# Designing an antibody against a GntR-family transcriptional regulator

The target is a GntR-family transcriptional regulator from Halalkalibacterium halodurans.

Target sequence: MTDTFHSSEPIYLQLAERVKRQIVRGELRLGEKLPSVRDMGIEANVNPNTVQRTYRELEGLKIVESKRGQGTFVTEDEQVLQAIREQMKETEISHFVQGMREMGYSDNEIQAGLESYLTEKGASEQ

Starting antibody Fv, with heavy chain (HC) and light chain (LC) each numbered sequentially: VH: EVQLQQSGAELVRAGSSVKMSCKASGYTFTVSFMNWVKQRPGQGLEWIGYIFPGKGLIKYNEKFKGKTTLTVDKSSSTAYMQLRSLTSEDSAVYFCARSEPLLLGWAMDYWGQGTTLTVSS VL: DISMTQGTSSLSARLGDRVTISCRASQDIRDFVNWYQQKPDGTVSLLIYYADNLFSGVPSRFSGSGSGTDYSLTISTLEQEDIATYFCQQSKSNPYTFGGGTKLEIK

Here is the predicted structure of the unmutated complex.
């Protein structure tokens, strides 16, 4: 268990975001079984009802499938996962840019700042 | 605000093809799904399929897979649907409609005004 | 394919009445049902998604309910602007399918 949850958002949405990220970056493979509701509840320190809502949220996106009597599995549809990953990227970029604009930065300043940050971090991580 | 502006009514001959358009504005076209829906007079709605413009992911209702081709032009934020080998059964109003799974699941939250297709013999 | 049945194709009610429109799926759709309104001019709008969530900007007199195979749309107090055809639609599996529609009229 690595993190606490923010009080400003429903816990099941925060847990869903964490599982979504694991799926789209390949930590959970296509067709892989997710932890049971009980096991995920222990791992994340949340009650089973929260896990059920989390898995149902993911099923609604069609990135997981519920198989009766067998559990919940990552979808085998790689194309849908790629599409959802692109949506997640756009969301992050939009949130970042909006926050910068609210602080009064111009688009040119945002672009230059981001380019400088990535160049420095890219060079140091080679 | 989200807007989906569809091309105008079409009157075409049986046996020919038609391509209609749906121009999107007010959101990022490449990272949302665009659905197409058919409505014949006095009949319900039929889902044709969707396209995800950013990756070219296309899903069809199997019923329409040989009849329709979905494409996009990302530079103009425009989705297209082509119908081939037209018959009178293709006379209908055709809608485009957006889905944002991360927000609303696979519900279609904004719809175009519809394009009326009339197929004549 | 999952079929969606709206048992009533046409419904008349008075202004101010409580109106309920039913929709039945041919199999359990796990609340993955959406409701749409089509006005007489042909305009289609989302009302309810995921069985009971009200879409932004939709009046609170609209509500959704149900589970399993049986779902309903309710208008608590019918208004003149609610003259329309109402469709349920399942989004559980491809192909996504619609009910036949219920045309609502004011008598």

All structures and binding outcomes here come from computation, and none has been measured.

## 1. HC K59→N and LC K92→V

What happens when lysines in CDR-H2 and CDR-L3 become asparagine and valine?

Prediction: The mutant binds far worse than the starting design. HC K59 forms a salt bridge with target D77, and LC K92 hydrogen-bonds through its backbone to target K62. Neutral asparagine cannot keep a salt bridge, but the mutant has no reliable modelled pose, and either edit could be responsible. Neither is kept.

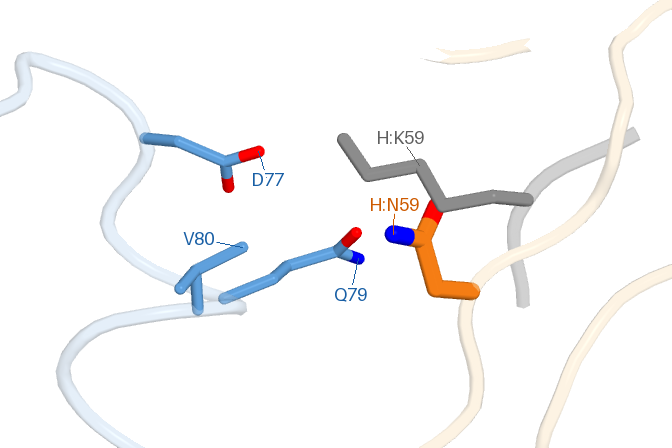
HC K59→N near target D77, Q79 and V80, with the old side chain gray, the new one orange and target residues blue, as in all close-ups. In every panel, a dashed line is a polar contact in that particular model; a bond that most other predictions lack is treated as absent in the text.

## 2. LC F32→N

How does a small polar residue compare with this CDR-L1 aromatic?

Prediction: The edit is strongly deleterious, so the starting design stays. LC F32 lies against E59 and G60 on a target helix. Glycine leaves the helix backbone exposed to a flat ring, and asparagine probably covers it poorly, though the mutant cannot be placed with confidence.

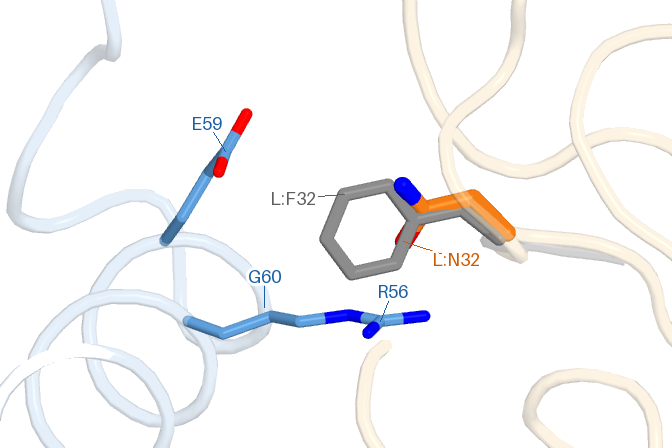
LC F32→N, overlaid on the earlier pose, with target R56, E59 and G60.

## 3. LC Y96→R

What does arginine do in place of this CDR-L3 tyrosine?

Prediction: Binding is far worse, and the edit is dropped. LC Y96 rests against K62, in a target loop. No dependable pose emerges for the mutant, but replacing a ring with a positive charge beside that lysine plausibly causes repulsion.

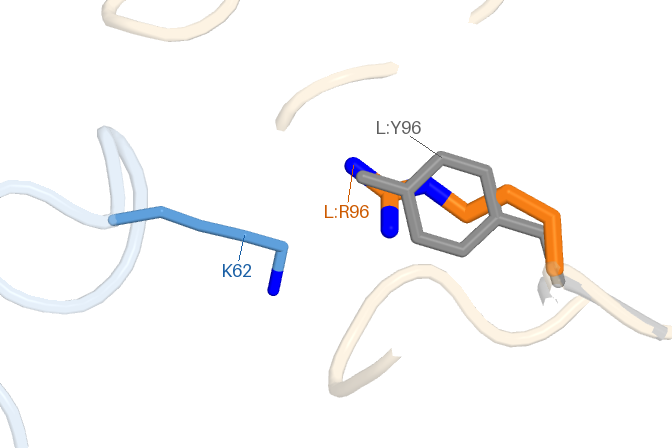
LC Y96→R, overlaid on the earlier pose, with target K62.

## 4. HC F52→L and LC Y96→K

How does the design respond to leucine in CDR-H2 together with lysine in CDR-L3?

Prediction: It binds much worse, so the starting design remains the best so far. HC F52 spans target A83, E86 and Q87, a surface that leucine may cover less fully. LC K96 would again bring a positive charge toward target K62. The mutant's pose is uncertain, and the two effects cannot be separated.

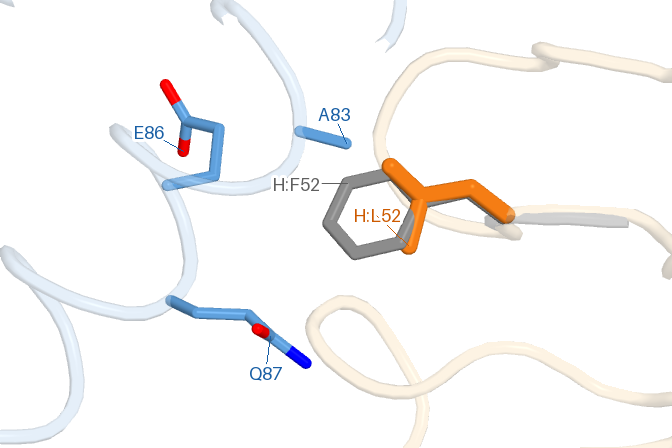
HC F52→L, overlaid on the earlier pose, with target A83, E86 and Q87.

## 5. HC K55→L

What follows from exchanging this CDR-H2 lysine for leucine?

Prediction: The mutant binds better and becomes the best design so far. HC K55 touches target E86 and forms a salt bridge with it. Leucine gives up the charge pair, keeps the contact and also reaches target Q82. Exposed salt bridges often contribute little because water competes for both charges, so nonpolar packing along the helix may be worth more here.

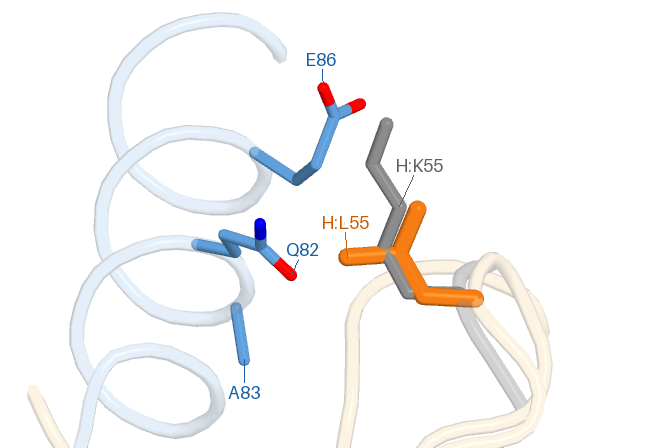
HC K55→L with target Q82, A83 and E86.

## 6. LC Y96→F

What is the effect of removing this tyrosine's hydroxyl?

Prediction: The edit is neutral and is not carried forward. Phenylalanine sits against target K62 just as tyrosine does. Together with the arginine and lysine mutants, this suggests that an uncharged ring suits the position and that the hydroxyl adds little.

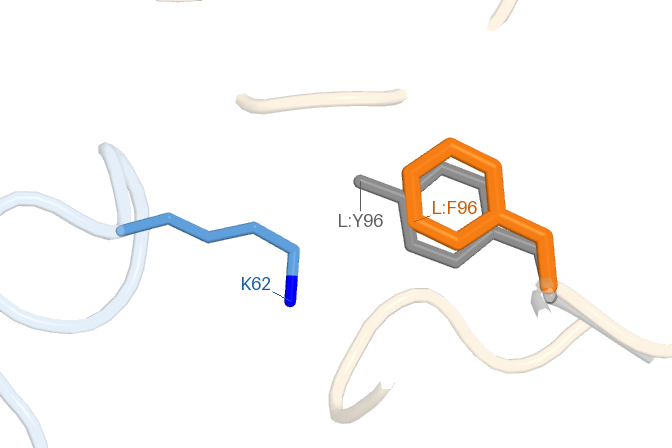
LC Y96→F with target K62.

## 7. HC L102→I and LC S93→G

What comes of isoleucine in CDR-H3 paired with glycine in CDR-L3?

Prediction: Binding is about the same, and neither edit is kept. HC L102 contacts target L61, Q87 and M88. Isoleucine loses L61, retains the other two and adds a backbone hydrogen bond to Q87. LC position 93 only grazes target K62 with either residue, while LC F32 picks up target R56. These gains and losses may cancel.

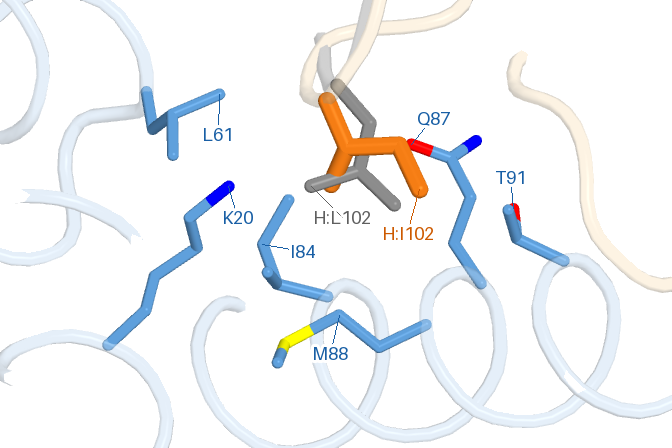
HC L102→I with target K20, L61, I84, Q87, M88 and T91.

## 8. HC L57→I and LC Y50→S

How does isoleucine in CDR-H2 fare alongside serine in CDR-L2?

Prediction: The pair is beneficial, giving a new best design so far. HC position 57 meets target Q79 before and after. LC Y50 only brushes target R56 in the preceding design, and serine makes no lasting contact.

The gains appear elsewhere: HC F33 reaches target Q87, HC K59 hydrogen-bonds to target Q79, and the backbone of LC R30 hydrogen-bonds to target R56. The interface may settle slightly differently, but neither edit can be credited alone.

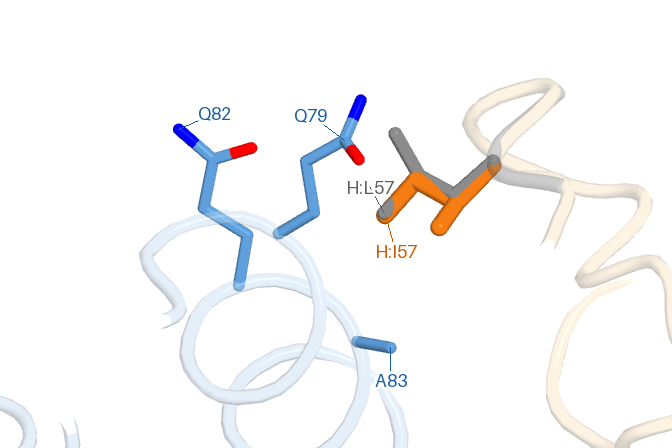
HC L57→I with target Q79, Q82 and A83.

## 9. HC F33→N

What if this CDR-H1 phenylalanine becomes asparagine?

Prediction: The mutant binds far worse than the best design so far and is set aside. HC F33 covers target A83 and Q87. Alanine's small side chain leaves room for a large nonpolar partner, which asparagine is unlikely to replace. This is an inference, since the mutant has no trustworthy pose.

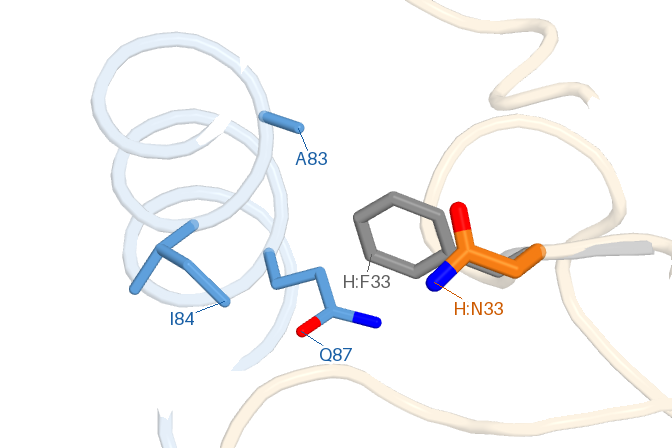
HC F33→N, overlaid on the earlier pose, with target A83, I84 and Q87.

## 10. HC F33→S and HC W106→E

What results from serine in CDR-H1 combined with glutamate in CDR-H3?

Prediction: The combination is strongly deleterious and is discarded. HC W106 lies against target L61 and K62 and hydrogen-bonds to the backbone of G60 and L61. Glutamate has neither its broad ring nor its side-chain hydrogen-bond donor, and serine removes the ring over target A83. The binding arrangement is unresolved, and either loss might be enough.

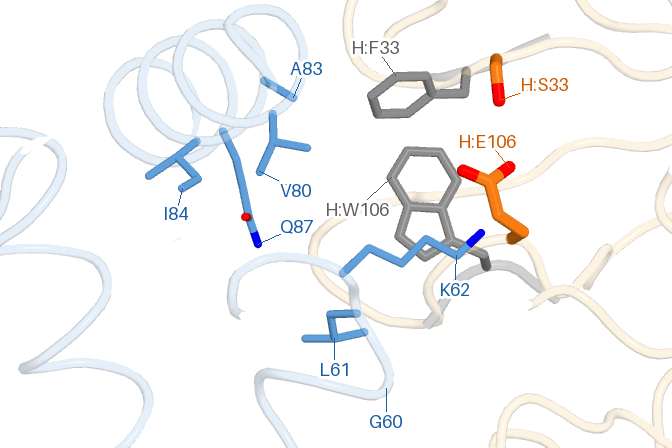
HC W106→E and HC F33→S with target G60, L61, K62, V80, A83, I84 and Q87.

## 11. HC L102→N

How does asparagine perform at this CDR-H3 position?

Prediction: It binds better, and this mutant is now the best design so far. HC N102 gives up leucine's contacts with target L61 and M88, stays against Q87 and adds a backbone hydrogen bond to it. HC V31 and P101 gain contact with target Q87 as HC F33 and F52 lose it. HC L104 gains target G60, while HC W106 loses its hydrogen bond to that residue.

Isoleucine makes the same backbone bond to Q87 in a neutral mutant, so that bond alone is an unlikely explanation. The loop may fit better overall, but the contacts do not settle the cause.

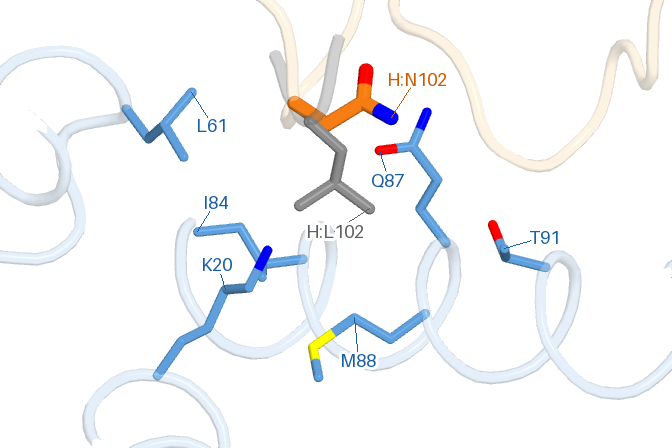
HC L102→N with target K20, L61, I84, Q87, M88 and T91.

## 12. HC W106→G

What happens when glycine replaces the CDR-H3 tryptophan?

Prediction: Binding is much worse, so tryptophan stays. In the best design so far, HC W106 hydrogen-bonds to the backbone of target L61 and packs against K62 and V80. Glycine holds no stable contact, HC L104 loses target G60 and L61, and HC N102 loses its packing against target Q87.

New contacts, including a hydrogen bond from HC N102 to target K20, do not compensate. The tryptophan appears both to grip the target and to position its own loop.

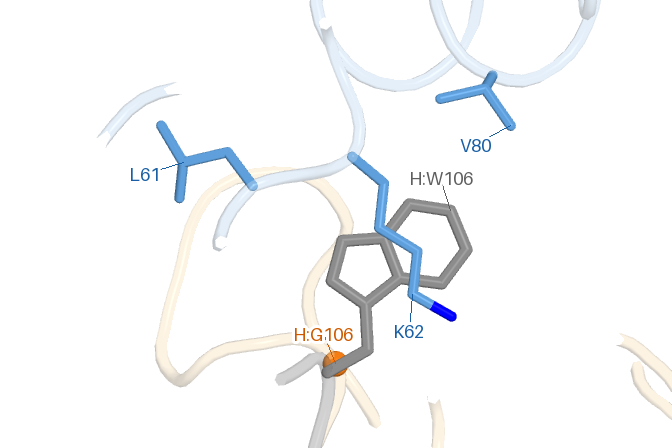
HC W106→G with target L61, K62 and V80.

## 13. HC L55→I and HC L104→K

What do isoleucine in CDR-H2 and lysine in CDR-H3 do together?

Prediction: They are neutral, leaving the best design so far unchanged. HC I55 preserves the contacts with target Q82 and E86. HC K104 keeps leucine's packing on target E57, G60 and L61 and adds a salt bridge to E57, while LC Y96 gains a hydrogen bond to target K62. The cost of stripping water from the charges may offset the new bonds.

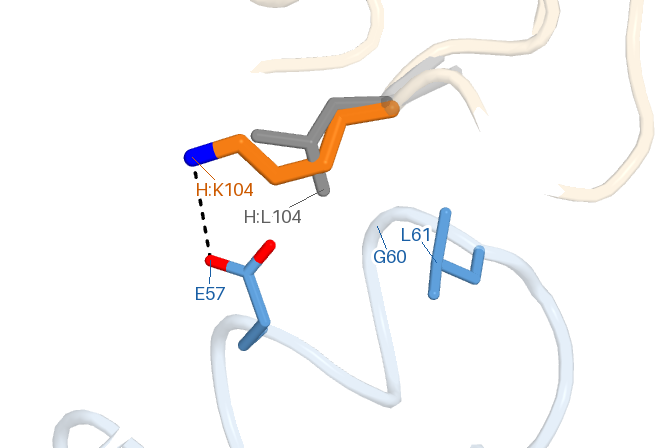
HC L104→K with target E57, G60 and L61.

## 14. HC L104→E

How does glutamate compare with leucine at this CDR-H3 position?

Prediction: The mutant binds worse and is not kept. HC E104 puts a negative charge near target E57 and retains packing only on G60. LC F32 and K92 also lose their contacts with target K62. Repulsion is a likely cause, consistent with leucine and lysine both being tolerated.

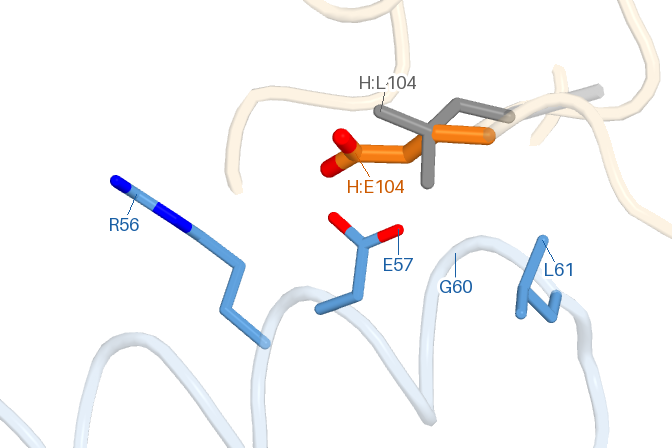
HC L104→E with target R56, E57, G60 and L61.

## What this target wants from a binder

The best design overall is mutant 11, which carries HC K55→L, HC L57→I, HC L102→N and LC Y50→S. It is predicted to bind far better than the starting design, with a confidently modelled interface.

Final sequences: VH: EVQLQQSGAELVRAGSSVKMSCKASGYTFTVSFMNWVKQRPGQGLEWIGYIFPGLGIIKYNEKFKGKTTLTVDKSSSTAYMQLRSLTSEDSAVYFCARSEPNLLGWAMDYWGQGTTLTVSS VL: DISMTQGTSSLSARLGDRVTISCRASQDIRDFVNWYQQKPDGTVSLLIYSADNLFSGVPSRFSGSGSGTDYSLTISTLEQEDIATYFCQQSKSNPYTFGGGTKLEIK

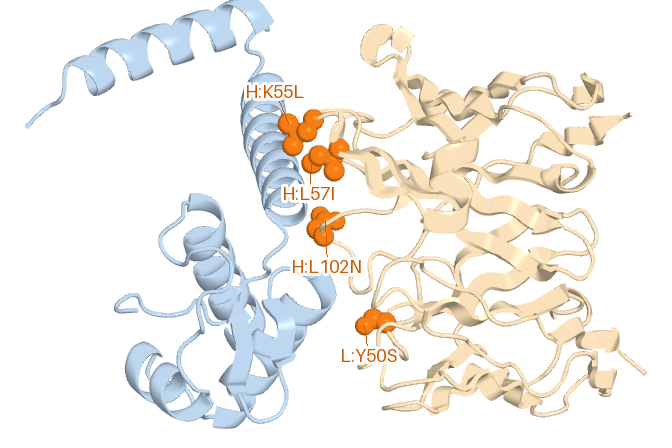
The final complex, with the target pale blue, the binder pale orange and side chains that differ from the start as orange spheres.

The predictions favor aromatic residues at the main contacts: HC F33 over target A83, HC W106 at target L61, K62 and V80, LC F32 over target E59 and G60, and tyrosine or phenylalanine at LC 96 beside target K62.

Along the target helix from Q79 to E90, they favor a branched nonpolar residue at HC 55, facing Q82 and E86, and asparagine over leucine at HC 102, beside Q87. HC F52 and the salt bridge from HC K59 to target D77 are sensible to retain, although each is changed only alongside another edit. The salt bridges from LC R30 and D31 to target E59 and R56 remain in the final model but are untested.

The predictions argue against replacing those main aromatic contacts with small or polar residues, and against like charges: a positive residue at LC 96 near target K62, or a negative one at HC 104 near target E57. An extra salt bridge does not by itself ensure better predicted binding.